Biochemist: The target is a DUF4440 domain-containing protein from Flavobacteriaceae: MKKTTILLLMAILSVSCKNKNGIHQEQKGDVVKITEEEALNLLHTWTNAYLAGDVNSLNEVLDNSWAYSGSADGKVSDKTTTIEEFSNADYTFHNISYDDLSTHIYGDIAIVRGKESMVIVGSSGEDTTKLRLRFTDVYQKIDGKIRAISTHSSPIID

The starting antibody Fv, with heavy (HC) and light (LC) chains each numbered sequentially, is: VH: QVQLVQSGAEVKKPGSSVKVSCKASGYKSTRIDTSWVRQAPGQGLEYLGYIDTVRGELNYNDKFKGRVTITADKSTSTAYMELSSLRSEDTAVYYCARFRFVGGVPISAVWGQGTMVTVSS VL: DVVMTQSPLSLPVTLGQPASISCRSSQSASYSNGKLYFYWFQQRPGQSPRRLIYKVSDRDSGVPDRFSGSGSGTDFTLKISRVEAEDVGVYYCMQAFDNRLTFGQGTKLEIK

Structural biologist: Every structure and binding outcome here is computed rather than measured.

Biochemist: Is HC Pro106 to Ile predicted to be a gain-of-affinity replacement?

Structural biologist: Yes, predicted affinity improves greatly, making this the running best. Either side chain at this CDR-H3 position only grazes target Thr129, but HC Ser108 gains hydrogen bonds to target Ser123, and the HC Ser29 backbone gains one to target Asn88. Removing proline's backbone constraint may let the loop settle better.

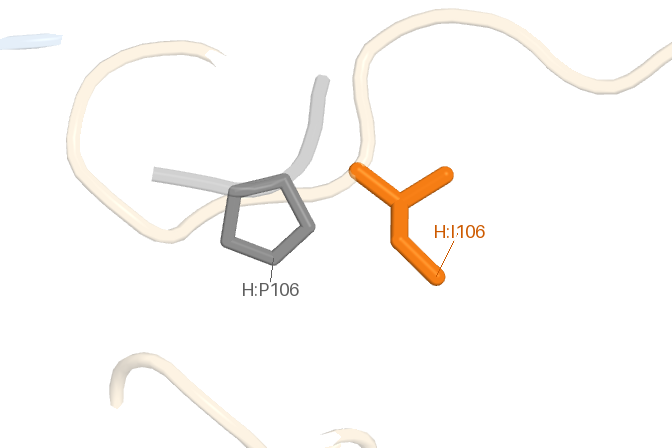
HC Pro106 to Ile, old side chain gray and new orange, with no target residue (blue in other close-ups) near enough to draw. These views use one predicted model apiece and draw its polar contacts as dashes; the text follows the consensus of the predictions, so the two can differ.

Biochemist: Do HC Ile107 to Asn and HC Ser108 to Tyr together reduce the binder's hold?

Structural biologist: Yes, the predicted hold is far weaker, so neither stays. In the running best, HC Ile107 rests against target Tyr91, Ile120 and Thr129, while HC Ser108 bonds to target Ser123. The variant cannot be placed reliably, so its contacts are unknown. Polarity on a hydrophobic patch or crowding by tyrosine could be responsible.

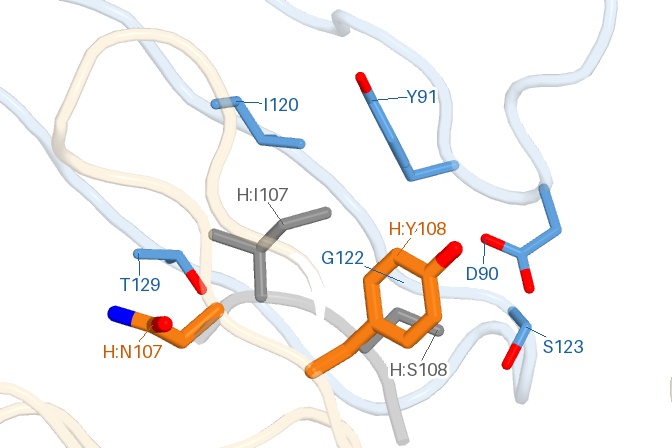
HC Ile107 to Asn and HC Ser108 to Tyr, overlaid on the earlier pose, with target Tyr91, Ile120, Ser123 and Thr129.

Biochemist: With HC Arg100 to Thr and LC Tyr37 to Asp, would the binder hold more firmly?

Structural biologist: Yes, more firmly by prediction, and both enter the running best. HC Thr100 keeps arginine's contact with target Tyr91 but loses its salt bridge to target Glu85. In CDR-L1, LC Asp37 trades tyrosine's contact with target Ala72 for a salt bridge to target Lys2. That pairing may help, but the pose also shifts, and neither replacement can be credited alone.

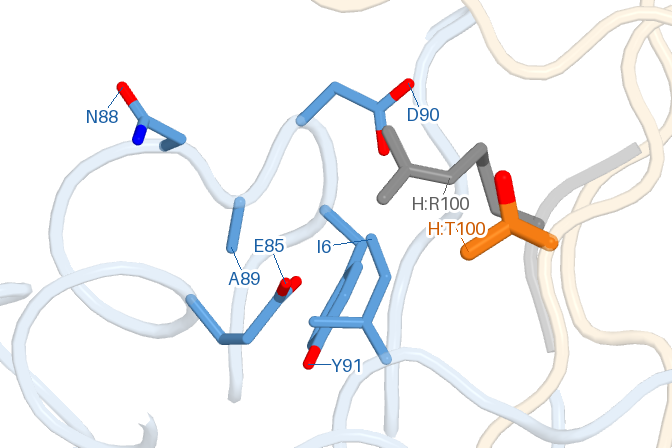
HC Arg100 to Thr, with target Glu85, Asp90 and Tyr91.

Biochemist: Does pairing HC Ile107 to Thr with LC Asp98 to Gln raise affinity?

Structural biologist: No, predicted affinity falls. HC Thr107 still meets target Ile120 and Thr129, adding a backbone hydrogen bond to the latter, but loses target Tyr91. In CDR-L3, LC Gln98 loses aspartate's hydrogen bond to the target Met1 backbone. Reduced hydrophobic contact is a plausible cause, though not an isolated one.

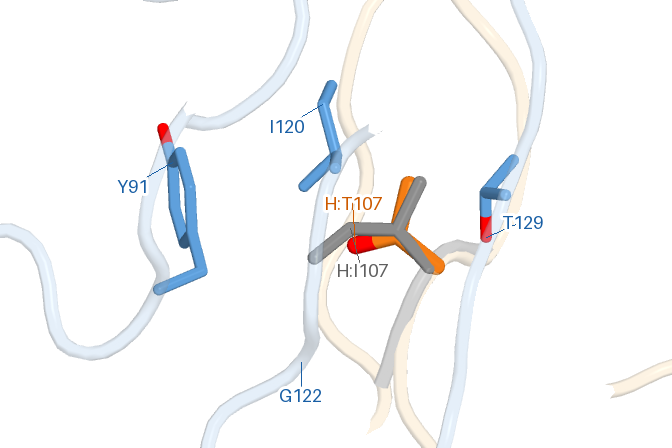
HC Ile107 to Thr, with target Tyr91, Ile120 and Thr129.

Biochemist: Do HC Phe101 to Gln and LC Leu36 to Thr loosen the hold?

Structural biologist: Yes, the modelled hold is reduced. HC Phe101 lies against target Thr5, and LC Leu36 against target Pro155 and Ile157. Neither polar replacement keeps a stable contact, and neighboring LC Lys35 also loses target Ile157. Either change could account for the decline.

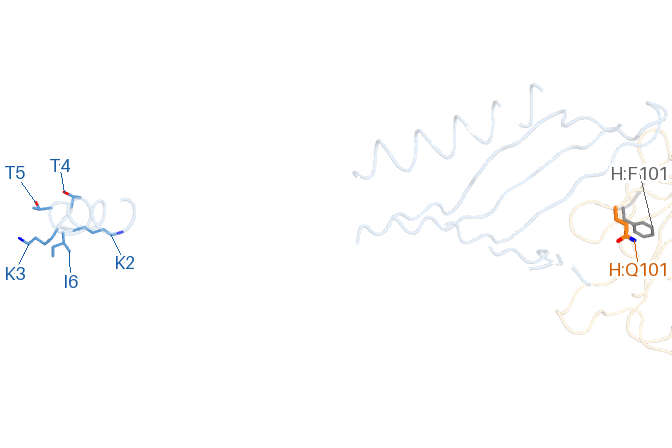
HC Phe101 to Gln, with target Lys3, Thr4 and Thr5.

Biochemist: Would HC Val102 to Thr alone give a firmer hold?

Structural biologist: No, a weaker one is predicted. HC Val102 nestles among target Tyr91, Ile120 and Leu131, which threonine only brushes. The two side chains are similar in size, so this hydrophobic patch probably prefers a methyl group to a hydroxyl that must shed water.

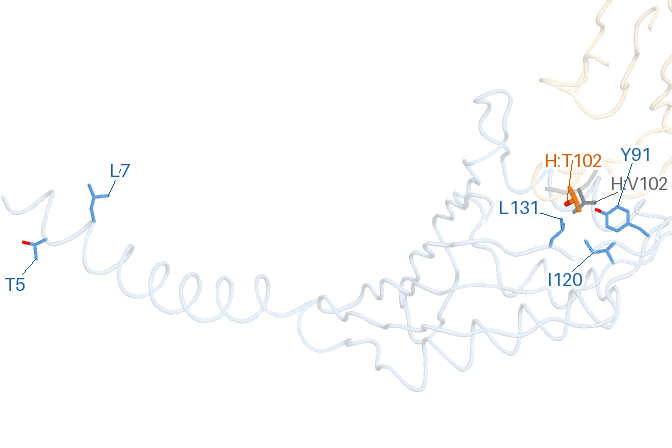
HC Val102 to Thr, with target Tyr91, Ile120 and Leu131.

Biochemist: Is LC Asp98 to Asn a gain-of-affinity replacement?

Structural biologist: No, predicted affinity is about unchanged, and the running best stands. Asparagine loses the hydrogen bond to the target Met1 backbone and merely skims target Ala72. That bond appears to contribute little overall.

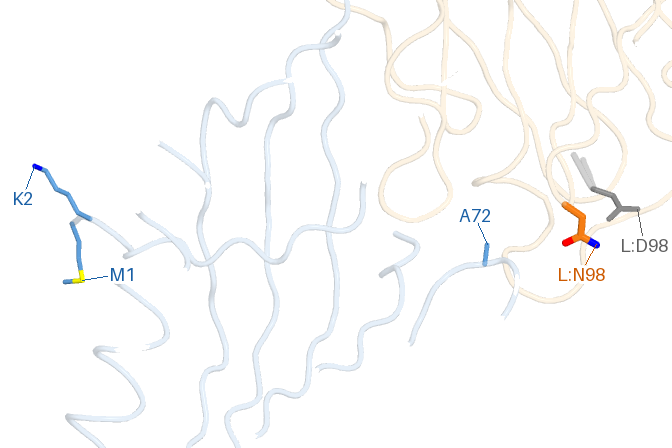
LC Asp98 to Asn, with target Met1, Lys2 and Ala72.

Biochemist: Does HC Thr100 to Leu reduce the hold?

Structural biologist: Yes, the computed hold drops sharply. Both side chains contact target Tyr91, and the one contact lost, between LC Ser61 and target Thr128, also disappears harmlessly in the previous design. The contacts do not explain this result.

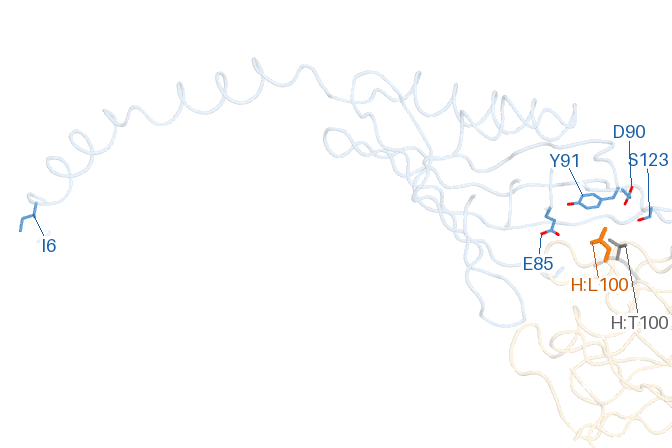
HC Thr100 to Leu, with target Glu85, Asp90 and Tyr91.

Biochemist: Would LC Asp98 to Asn with LC Asn99 to Gly hold more firmly?

Structural biologist: No, it is predicted to hold about as firmly as the running best, so neither is kept. LC Asn98 makes no lasting contact. Glycine gives up LC Asn99's packing against target Met1 and Lys3 and its bond to the latter, but retains the backbone pairing with target Met1. These side chains seem dispensable.

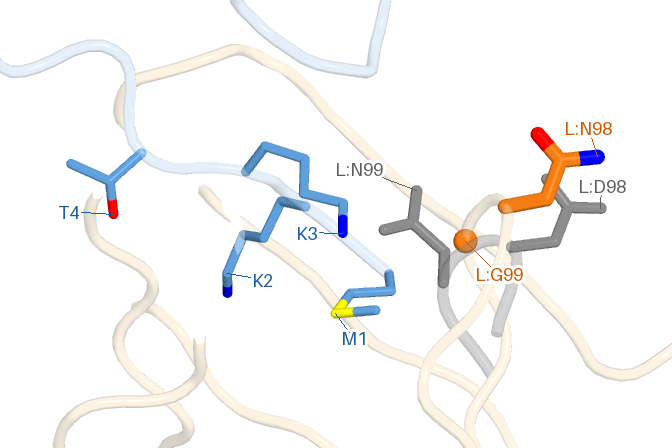
LC Asn99 to Gly and LC Asp98 to Asn, with target Met1 and Lys3.

Biochemist: Does LC Lys35 to Ile with LC Asp98 to Asn improve affinity?

Structural biologist: No, expected affinity stays about level, and neither carries forward. LC Asn98 again loses the bond to target Met1. LC Ile35 leans on target Ile157 as lysine does, suggesting that this contact needs hydrocarbon rather than charge.

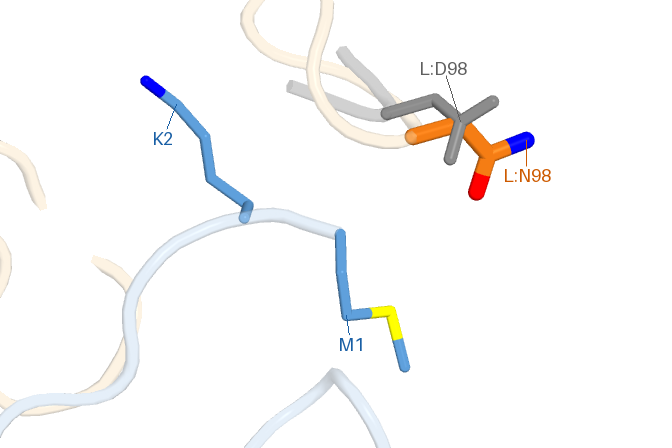
LC Asp98 to Asn, with target Met1 and Lys2.

Biochemist: Do HC Phe99 to Trp and LC Asp37 to Ser weaken the hold?

Structural biologist: Yes, the predicted hold weakens. HC Phe99 has no stable target contact, and tryptophan hardly reaches target Lys3. Serine loses LC Asp37's salt bridge to target Lys2. That fits a useful charge pair, although tryptophan's bulk could also hurt.

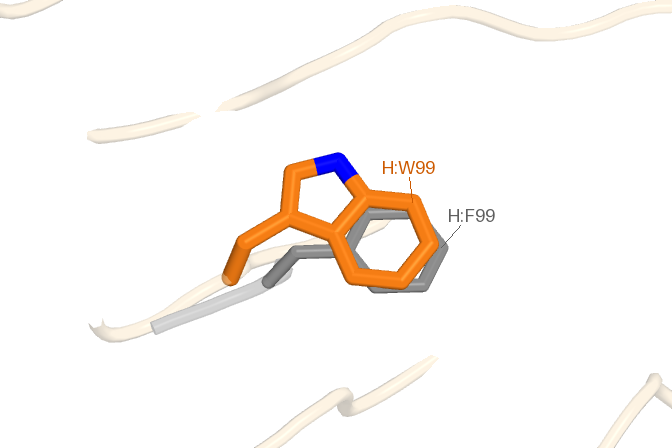
HC Phe99 to Trp, with no target residue near enough to draw.

Biochemist: With HC Thr100 to Arg and HC Ile107 to Val, would the hold be firmer?

Structural biologist: Yes, it is predicted to be firmer, and this becomes the running best. The restored arginine keeps contact with target Tyr91 and adds a hydrogen bond to the target Asn88 backbone. Valine preserves isoleucine's contacts with target Tyr91, Ile120 and Thr129. CDR-H1 contacts also rearrange, with HC Tyr27 engaging target Asn88 and Asp90. The two replacements' contributions cannot be separated.

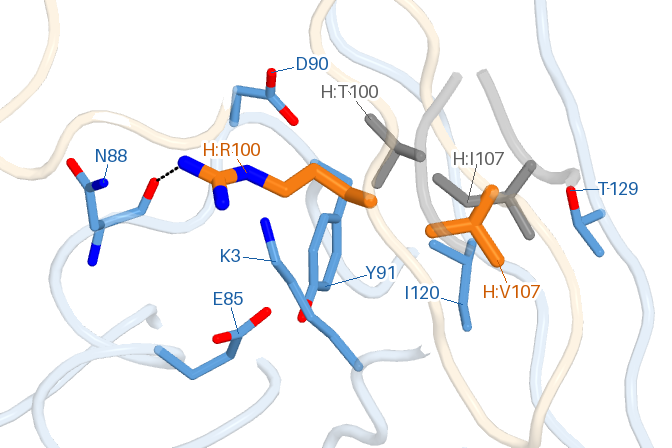
HC Ile107 to Val and HC Thr100 to Arg, with target Asn88, Tyr91, Ile120 and Thr129.

Biochemist: Is LC Lys55 to Asp a gain-of-affinity replacement?

Structural biologist: No, it reduces predicted affinity. This CDR-L2 lysine hydrogen-bonds to the target Lys130 backbone, while aspartate finds no steady partner. An acid near a target lysine might look attractive, but the interaction probably requires a long hydrogen-bond donor.

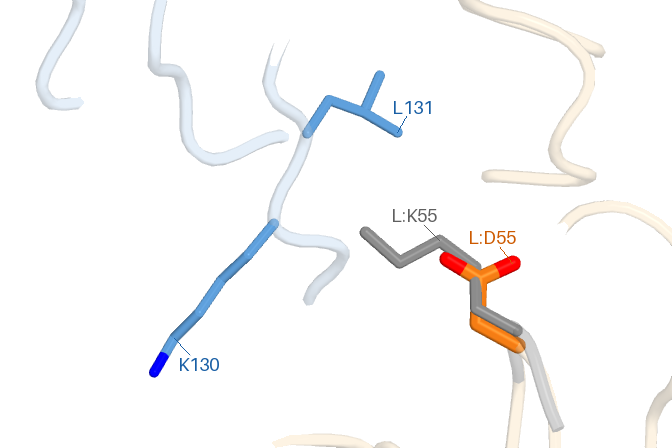
LC Lys55 to Asp, with target Lys130 and Leu131.

Biochemist: Do HC Asp33 to Glu and HC Arg55 to Ser reduce the hold?

Structural biologist: Yes, the modelled hold is reduced. HC Asp33 only grazes target Lys3, whereas the longer glutamate approaches target Glu85, where repulsion is likely. HC position 55 makes only glancing contacts either way. Several CDR-H1 contacts with target Glu84 and Asn88 also vanish, and either replacement could contribute.

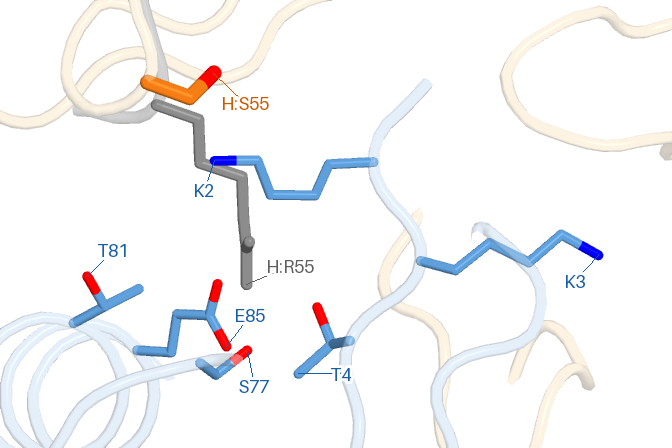
HC Arg55 to Ser, with target Lys2, Ser77, Thr81 and Glu85.

Biochemist: Which design is best overall?

Structural biologist: The one carrying HC Pro106 to Ile, HC Ile107 to Val and LC Tyr37 to Asp, with HC Arg100 restored. It is predicted to bind far better than the start, through a confidently modelled interface. Its sequence is: VH: QVQLVQSGAEVKKPGSSVKVSCKASGYKSTRIDTSWVRQAPGQGLEYLGYIDTVRGELNYNDKFKGRVTITADKSTSTAYMELSSLRSEDTAVYYCARFRFVGGVIVSAVWGQGTMVTVSS VL: DVVMTQSPLSLPVTLGQPASISCRSSQSASYSNGKLDFYWFQQRPGQSPRRLIYKVSDRDSGVPDRFSGSGSGTDFTLKISRVEAEDVGVYYCMQAFDNRLTFGQGTKLEIK

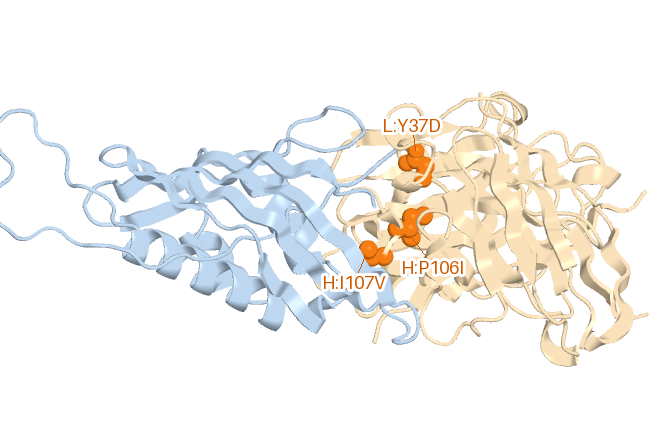
The final complex, target pale blue and binder pale orange, with side chains that differ from the start as orange spheres.

Biochemist: What does this target want from a binder?

Structural biologist: The predictions favor a hydrophobic CDR-H3 surface over target Tyr91, Ile120 and Leu131, with valine at HC 102 and valine or isoleucine at HC 107. They strongly prefer isoleucine to proline at HC 106, and arginine or threonine to leucine at HC 100. Around that center, the favored design pairs HC Ser108 with target Ser123, LC Asp37 with target Lys2, LC Leu36 with target Pro155, and LC Lys55 with the target Lys130 backbone. LC positions 35, 98 and 99 tolerate some change.

The predictions argue against threonine at HC 102 and aspartate at LC 55. Less certainly, because those replacements come in pairs, they disfavor polar side chains at HC 101, HC 107 and LC 36, bulk at HC 108, and an acid reaching toward target Glu85.